User: What chemical problem does this site on a Pseudomonadota nucleotidyltransferase pose for a nanobody?

Expert: Its helices and adjoining loop mix greasy side chains with charged ones, so a binder must cover hydrophobic surface without stranding charges. All structures and binding effects here come from prediction, with none measured in a laboratory.

User: These are the sequences, numbered sequentially rather than by an antibody scheme.

Target: MERLTRRLALARQALETLLELTILKAPNRIERDAAIQRFEYTVEACWKAAQAVLDTRFGVVVASPKPVVRACAQNGLLTEADGHAAMAMIDDHNLTSHTYNENLAAAIHGRLATHAGLMERWLEALENSAKVE

Starting nanobody, the first template: QVQLVESGGGSVQAGGSLRLSCAASGSISSILVMGWYRQAPGKQRELVAAIDRDGNTLYADFVKGRFTISRDNAKNTVYLQMNSLKPEDTAVYYCKALQLNAIRPGDLDPYWGQGTQVTVSS

Backbone model:
Amino acid sequence: MERLTRRLALARQALETLLELTILKAPNRIERDAAIQRFEYTVEACWKAAQAVLDTRFGVVVASPKPVVRACAQNGLLTEADGHAAMAMIDDHNLTSHTYNENLAAAIHGRLATHAGLMERWLEALENSAKVE
Amino acid sequence: QVQLVESGGGSVQAGGSLRLSCAASGSISSILVMGWYRQAPGKQRELVAAIDRDGNTLYADFVKGRFTISRDNAKNTVYLQMNSLKPEDTAVYYCKALQLNAIRPGDLDPYWGQGTQVTVSS
């Protein structure tokens, strides 16, 4: 319980910082890289929190991001549509190691607000599941 | 180093208004975003509103329409105008600034004020 609560709190804090950065309309390269780096961290925190919820509340053990997303969809922690959006978000997370490509970096940055909204819905569902006894 | 000083908190009856101020000083040229968070007793600190250097804003869903964030770039000061206050708005309000790290570009350093109490009585 304490570990689950800590993972959810860390994910919530990460998401709030990412949300602040999504308001930048015309970031320079350094500002864009900061936002993408925060996105990487937030995705990691979210799927690790989801992994803990699946294990603790559903008895489901999964060890990597896309299996975690699939299990969340199967157990009602994501809708079917948000499960597909989360898969696309994991793809962007995996592509962040290639953001030396300017077009790719700009494209990922352009999707950050959408990904942040998805993670808000996902974290809300995870937090609600953790409260149910 | 960035220092943040909040002011304007206090006690008010439900339906009333307060205006919070947060003045930033120190090495402020690389601050990207400033904002307000709040923490009620027994609750986690939560985002209220944020504003960037160009005036773009973000509001939490629970406060949209009642609170307005603004900034005075000449004074490096951010304001939170809080109208139609409810007892549920009772909390310590904290100013936050996000600054680009000078040594490792792309890293962000958060800075927090000491907080100002807002109390809304029914």

Judge the p.Val33Thr/p.Asp52Ser design: does predicted binding drop?

Expert: No, it climbs, and this becomes the template. In CDR1, Thr33 keeps valine's packing against target Glu20 and adds a hydrogen bond. In CDR2, Ser52 still lies against target Ile23 and Leu24 but now bonds to the Ile23 backbone. Small hydroxyls plausibly suit both spots, though their contributions cannot be separated.

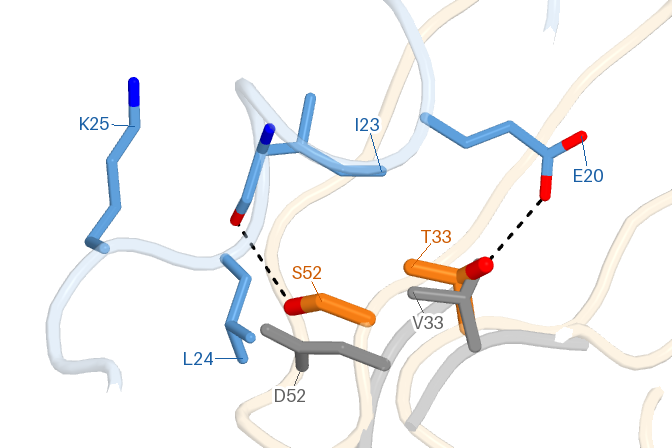
p.Val33Thr/p.Asp52Ser near target Glu20, Ile23 and Leu24, with old side chains gray, new ones orange and target residues blue. Here and below, any dashes link polar atoms that lie close in one sampled model; only those that persist from model to model count as bonds in the text.

User: How does binding shift, if at all, with p.Ser52Thr/p.Leu108Ile?

Expert: It shifts downward in the prediction. Thr52 loses serine's bond to the target Ile23 backbone, while Ile108 in CDR3 keeps leucine's contacts with target Leu21 and Ala34. Threonine's extra methyl may misalign the hydroxyl.

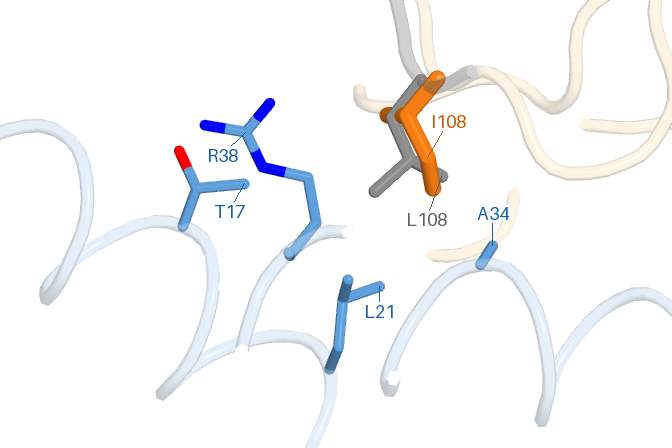
p.Leu108Ile near target Leu21 and Ala34.

User: Would p.Ala50Met/p.Leu98Tyr likely compromise the binder's hold?

Expert: Yes, the predicted loss is large. Met50 in CDR2 presses on target Leu19, Glu20 and Ile23, where alanine has little contact. Tyr98 in CDR3 abandons target Thr17 and Leu21 for Glu20. Binder Tyr37 and Ser52 lose hydrogen bonds, suggesting crowding.

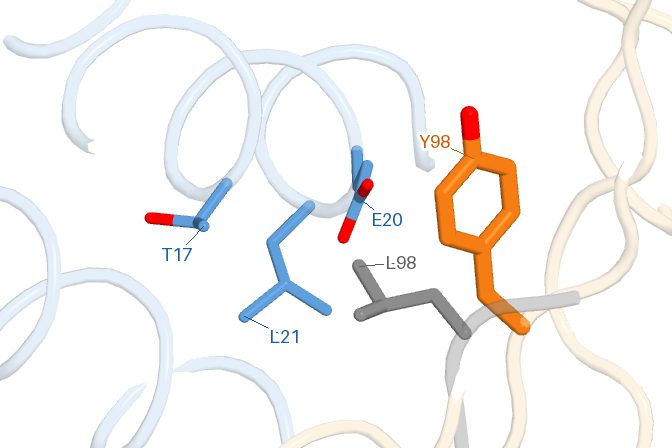
p.Leu98Tyr near target Thr17, Glu20 and Leu21.

User: Say whether p.Asp107Ala/p.Leu108Val hurts or helps binding.

Expert: Neither, by prediction, so the template stays. CDR3 position 107 only grazes target Gln37 either way. Val108 keeps target Leu21 and trades Ala34 for Arg38, so a smaller hydrophobe seems adequate.

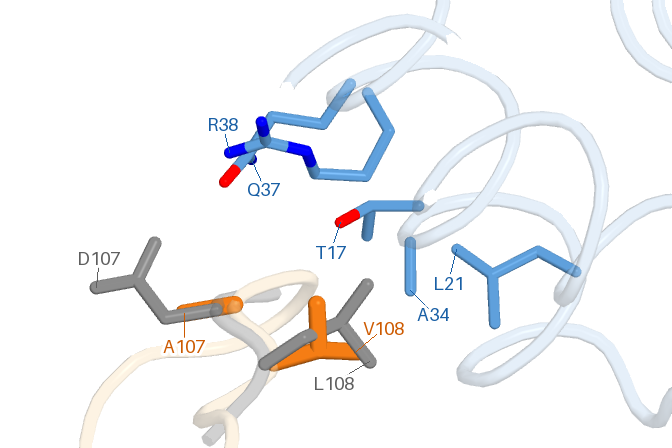
p.Asp107Ala/p.Leu108Val near target Leu21, Ala34, Gln37 and Arg38.

User: Judge p.Ser52Gly/p.Asn56Asp: does binding drop?

Expert: Yes, modelled binding drops. Both original CDR2 residues bond to the target Ile23 backbone, and neither replacement does. Gly52 has no hydroxyl and little contact; Asp56 rests against target Ile23 and Lys25 but lacks asparagine's donor group.

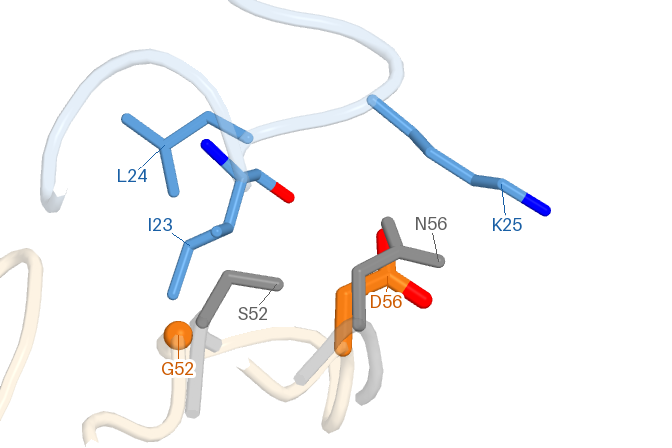
p.Ser52Gly/p.Asn56Asp near target Ile23, Leu24 and Lys25.

User: Can you tell me how binding shifts with p.Ile51Asn/p.Pro105Val?

Expert: It is predicted to stay about level, leaving the template unchanged. CDR2 position 51 remains marginal. In CDR3, Val105 packs against target Ile30, which proline only brushes, and binder Asp54 gains bonds to the target Lys25 and Ala26 backbone. The contacts do not explain why no benefit follows.

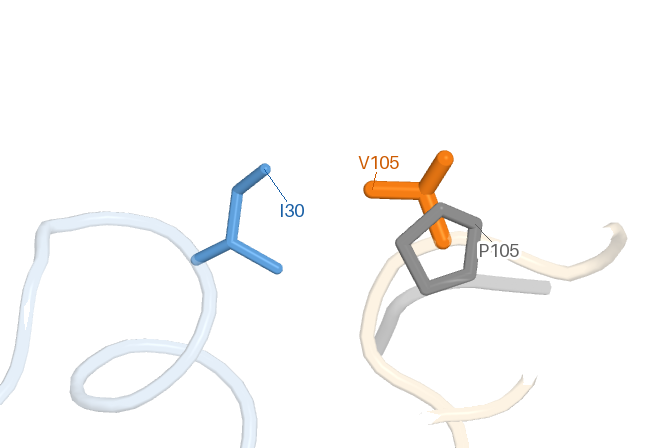
p.Pro105Val near target Ile30.

User: Would p.Thr33Tyr/p.Leu98Met compromise the hold?

Expert: Yes, severely, in the prediction. Tyr33 still bonds to target Glu20 and also reaches Leu21 and Ile23, but Met98 loses leucine's packing on target Thr17 and Leu21. Binder Ser52 loses its backbone bond too, perhaps because the ring props the surfaces apart.

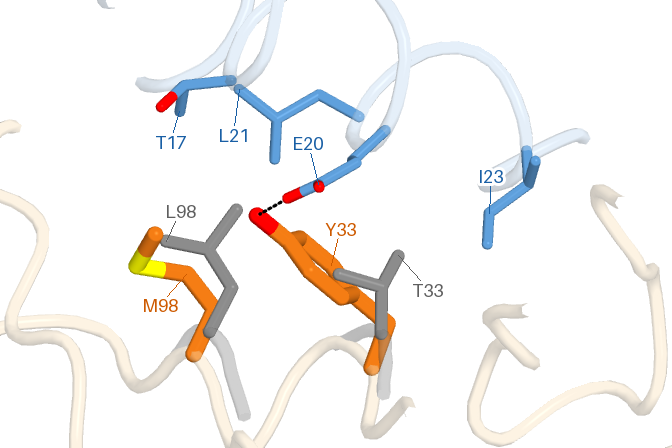
p.Thr33Tyr/p.Leu98Met near target Thr17, Glu20, Leu21 and Ile23.

User: Does p.Asn56Trp/p.Asp107Leu hurt or help?

Expert: Neither: computed binding is similar, and the template stays. Trp56 gives up the bond to target Ile23 but lies against Ile23 and Lys25, possibly compensating through packing. Leu107, like aspartate, hardly meets target Gln37.

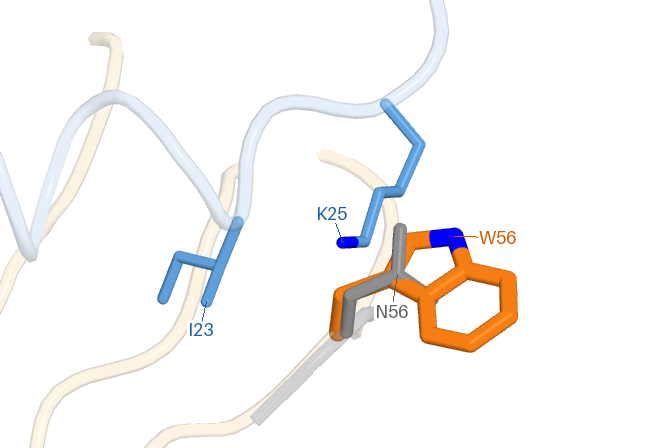
p.Asn56Trp near target Ile23 and Lys25.

User: Judge p.Leu98Trp/p.Gly106Ala: does binding drop?

Expert: Yes, predicted binding falls sharply, with no reliable pose from which to read new contacts. Tryptophan may be too large for leucine's place against target Thr17 and Leu21. Gly106 only skims target Ala34 and Gln37, but its flexibility could matter to CDR3.

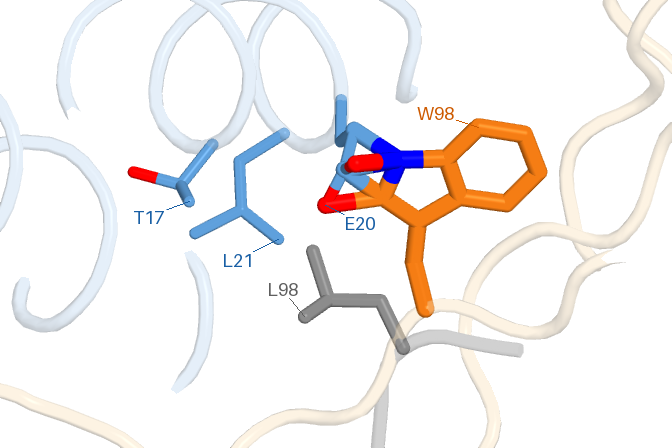
p.Leu98Trp near target Thr17, Glu20 and Leu21.

User: How does binding shift with p.Ser52Tyr/p.Arg53Ile?

Expert: It shifts far downward in the prediction, and the binder's placement is uncertain. Isoleucine cannot reproduce the salt bridge from CDR2's Arg53 to target Glu31, and tyrosine probably overfills serine's spot beside target Ile23.

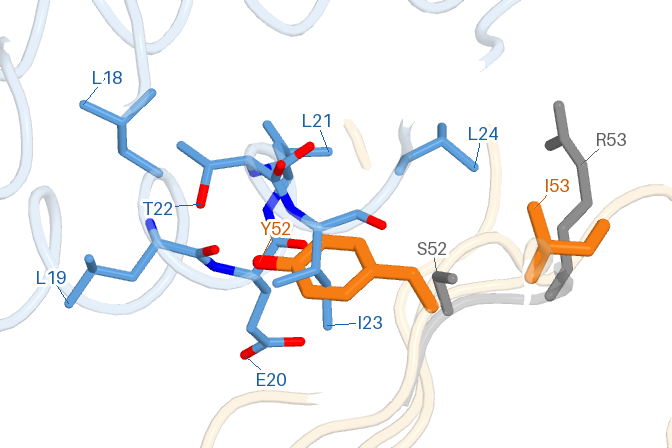
p.Ser52Tyr/p.Arg53Ile laid onto the template's pose, near target Ile23 and Leu24.

User: Would p.Leu32Gly/p.Leu100Phe compromise the hold?

Expert: Yes, it is expected to loosen. Glycine removes most of CDR1's packing against target Leu24 and Glu31. Phe100 in CDR3 keeps target Ile30 but loses Glu31, and binder Lys96 loses its bond to target Thr17. Reduced coverage may outweigh new backbone bonds elsewhere.

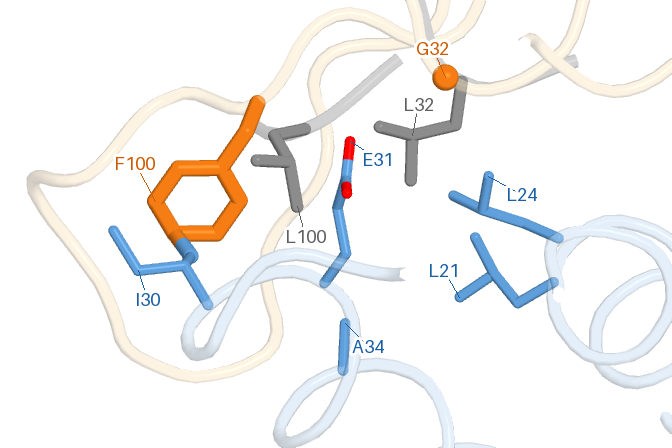
p.Leu32Gly/p.Leu100Phe near target Leu24, Ile30 and Glu31.

User: Say whether p.Ile51Phe/p.Lys96Gly hurts or helps.

Expert: It hurts predicted binding greatly, leaving no dependable pose. Lys96 in CDR3 bonds to target Thr17 and pairs with Glu20, and glycine can do neither. Losing that charge partner is the likelier cause, since Ile51 hardly reaches the target, though phenylalanine could disturb the fold.

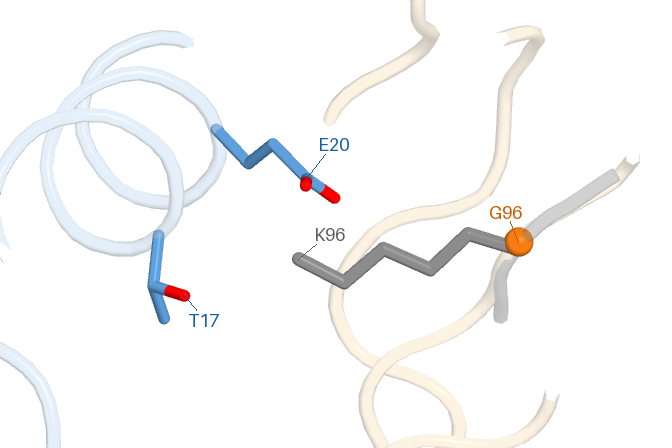
p.Ile51Phe/p.Lys96Gly laid onto the template's pose, showing position 96 near target Thr17 and Glu20.

User: Judge p.Asp54Glu/p.Pro105Arg: does binding drop?

Expert: No, predicted binding climbs, making this the new template. Both original residues sit at the fringe. The longer Glu54 in CDR2 packs along target Leu24, Lys25 and Ala26, bonding to the backbone of the latter two, while Arg105 forms a salt bridge with target Asp33. Either or both may help; Asp54 makes similar bonds in the p.Ile51Asn/p.Pro105Val design without a net gain.

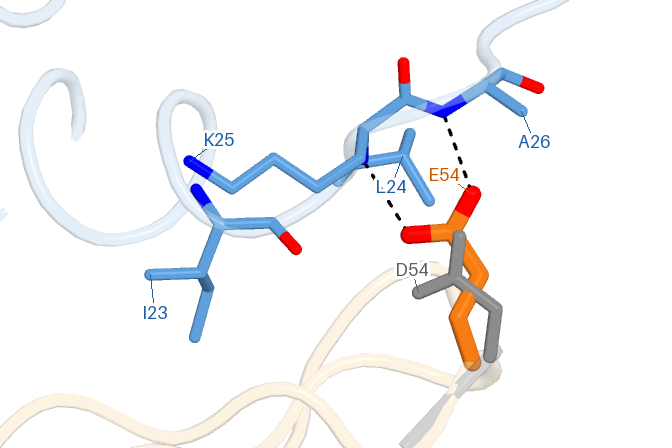
p.Asp54Glu near target Leu24, Lys25 and Ala26.

User: How does binding shift with p.Glu54Val/p.Leu58Phe?

Expert: It shifts steeply downward in the model. Valine cannot accept glutamate's hydrogen bonds and loses stable contact with the target loop. Phe58 in CDR2 keeps target Leu19 but loses Ile23, and binder Ser52's backbone bond goes too.

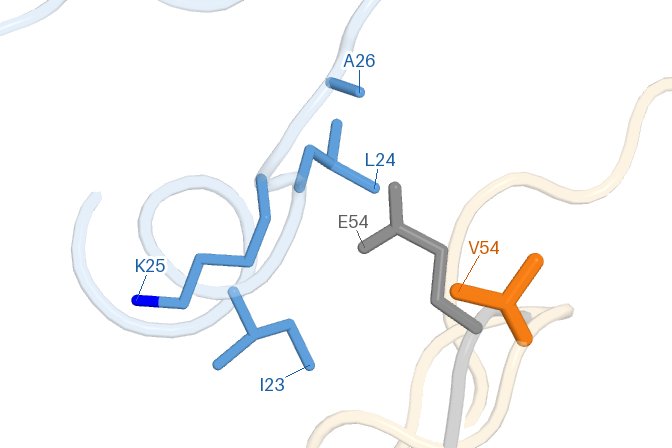
p.Glu54Val near target Leu24, Lys25 and Ala26.

User: Would p.Leu58Gly/p.Gly106Ser compromise the hold?

Expert: Yes, it is predicted to weaken, and the binder sits differently. Gly58 gives up leucine's packing on target Leu19 and Ile23, while Ser106 loses even glycine's faint contacts. The missing hydrophobic support may let the binder slide.

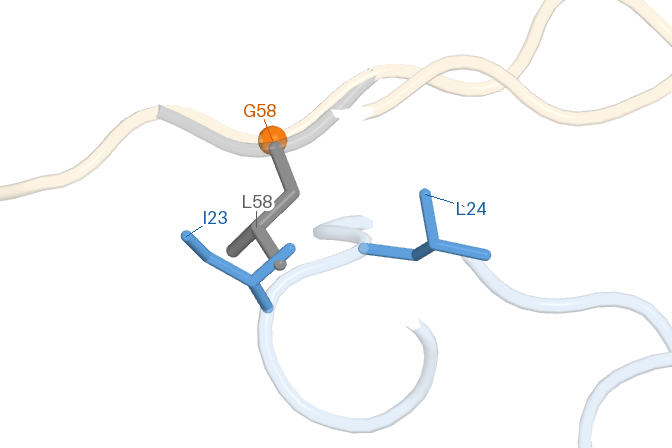
p.Leu58Gly near target Ile23 and Leu24, with the template laid onto the new pose.

User: Does p.Arg53Gly/p.Glu54Asp hurt or help?

Expert: It hurts predicted binding. Gly53 forfeits packing on target Leu24 and the bridge to Glu31, and Asp54 loses its hold on the target loop. Since aspartate reaches that loop in other designs, shorter length alone seems an incomplete explanation.

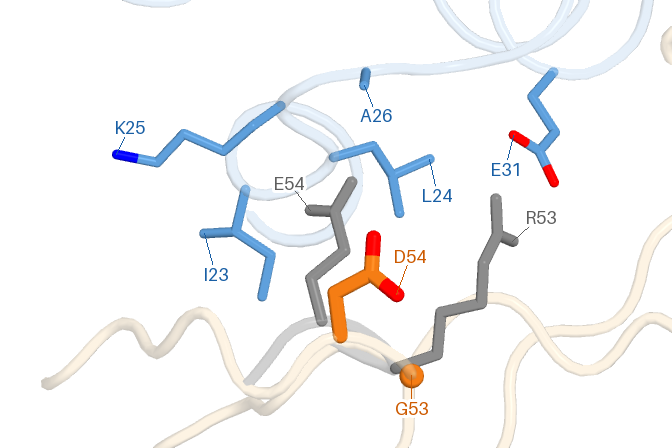
p.Arg53Gly/p.Glu54Asp near target Leu24, Lys25, Ala26 and Glu31.

User: Which design is best overall, and what does this target want?

Expert: The best carries p.Val33Thr/p.Asp52Ser/p.Asp54Glu/p.Pro105Arg. It is predicted to bind far better than the start, with a confidently modelled interface.

Its sequence: QVQLVESGGGSVQAGGSLRLSCAASGSISSILTMGWYRQAPGKQRELVAAISREGNTLYADFVKGRFTISRDNAKNTVYLQMNSLKPEDTAVYYCKALQLNAIRRGDLDPYWGQGTQVTVSS

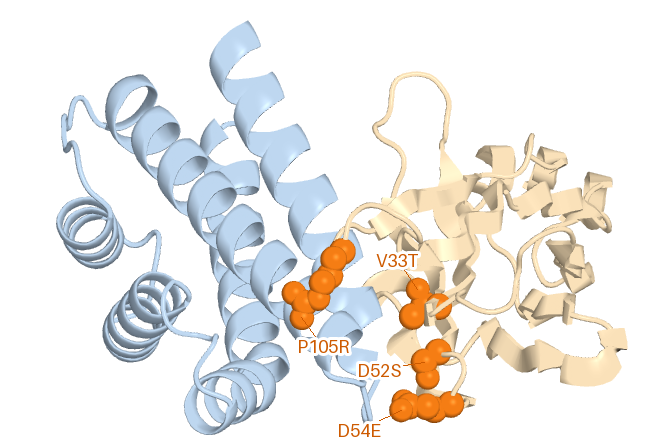
The whole final complex, with the target pale blue, the binder pale orange and substituted side chains as orange spheres.

Because substitutions come in pairs, individual preferences are inferences. The predictions favor surrounding target Glu20 with polar partners: binder Thr33, framework Tyr37 and positively charged Lys96. They favor small Ser52 bonding to the target Ile23 backbone, Glu54 reaching the Lys25 and Ala26 backbone, and arginines at binder positions 53 and 105 opposite target Glu31 and Asp33.

Binder leucines at 32, 58, 98 and 100 cover the hydrophobic surface, while position 108 tolerates valine, 56 tolerates tryptophan and 107 is permissive. The predictions argue against bulky rings at 33, 52, 58 or 98, replacing Leu98 even with methionine, and stripping side chains that supply packing or salt bridges.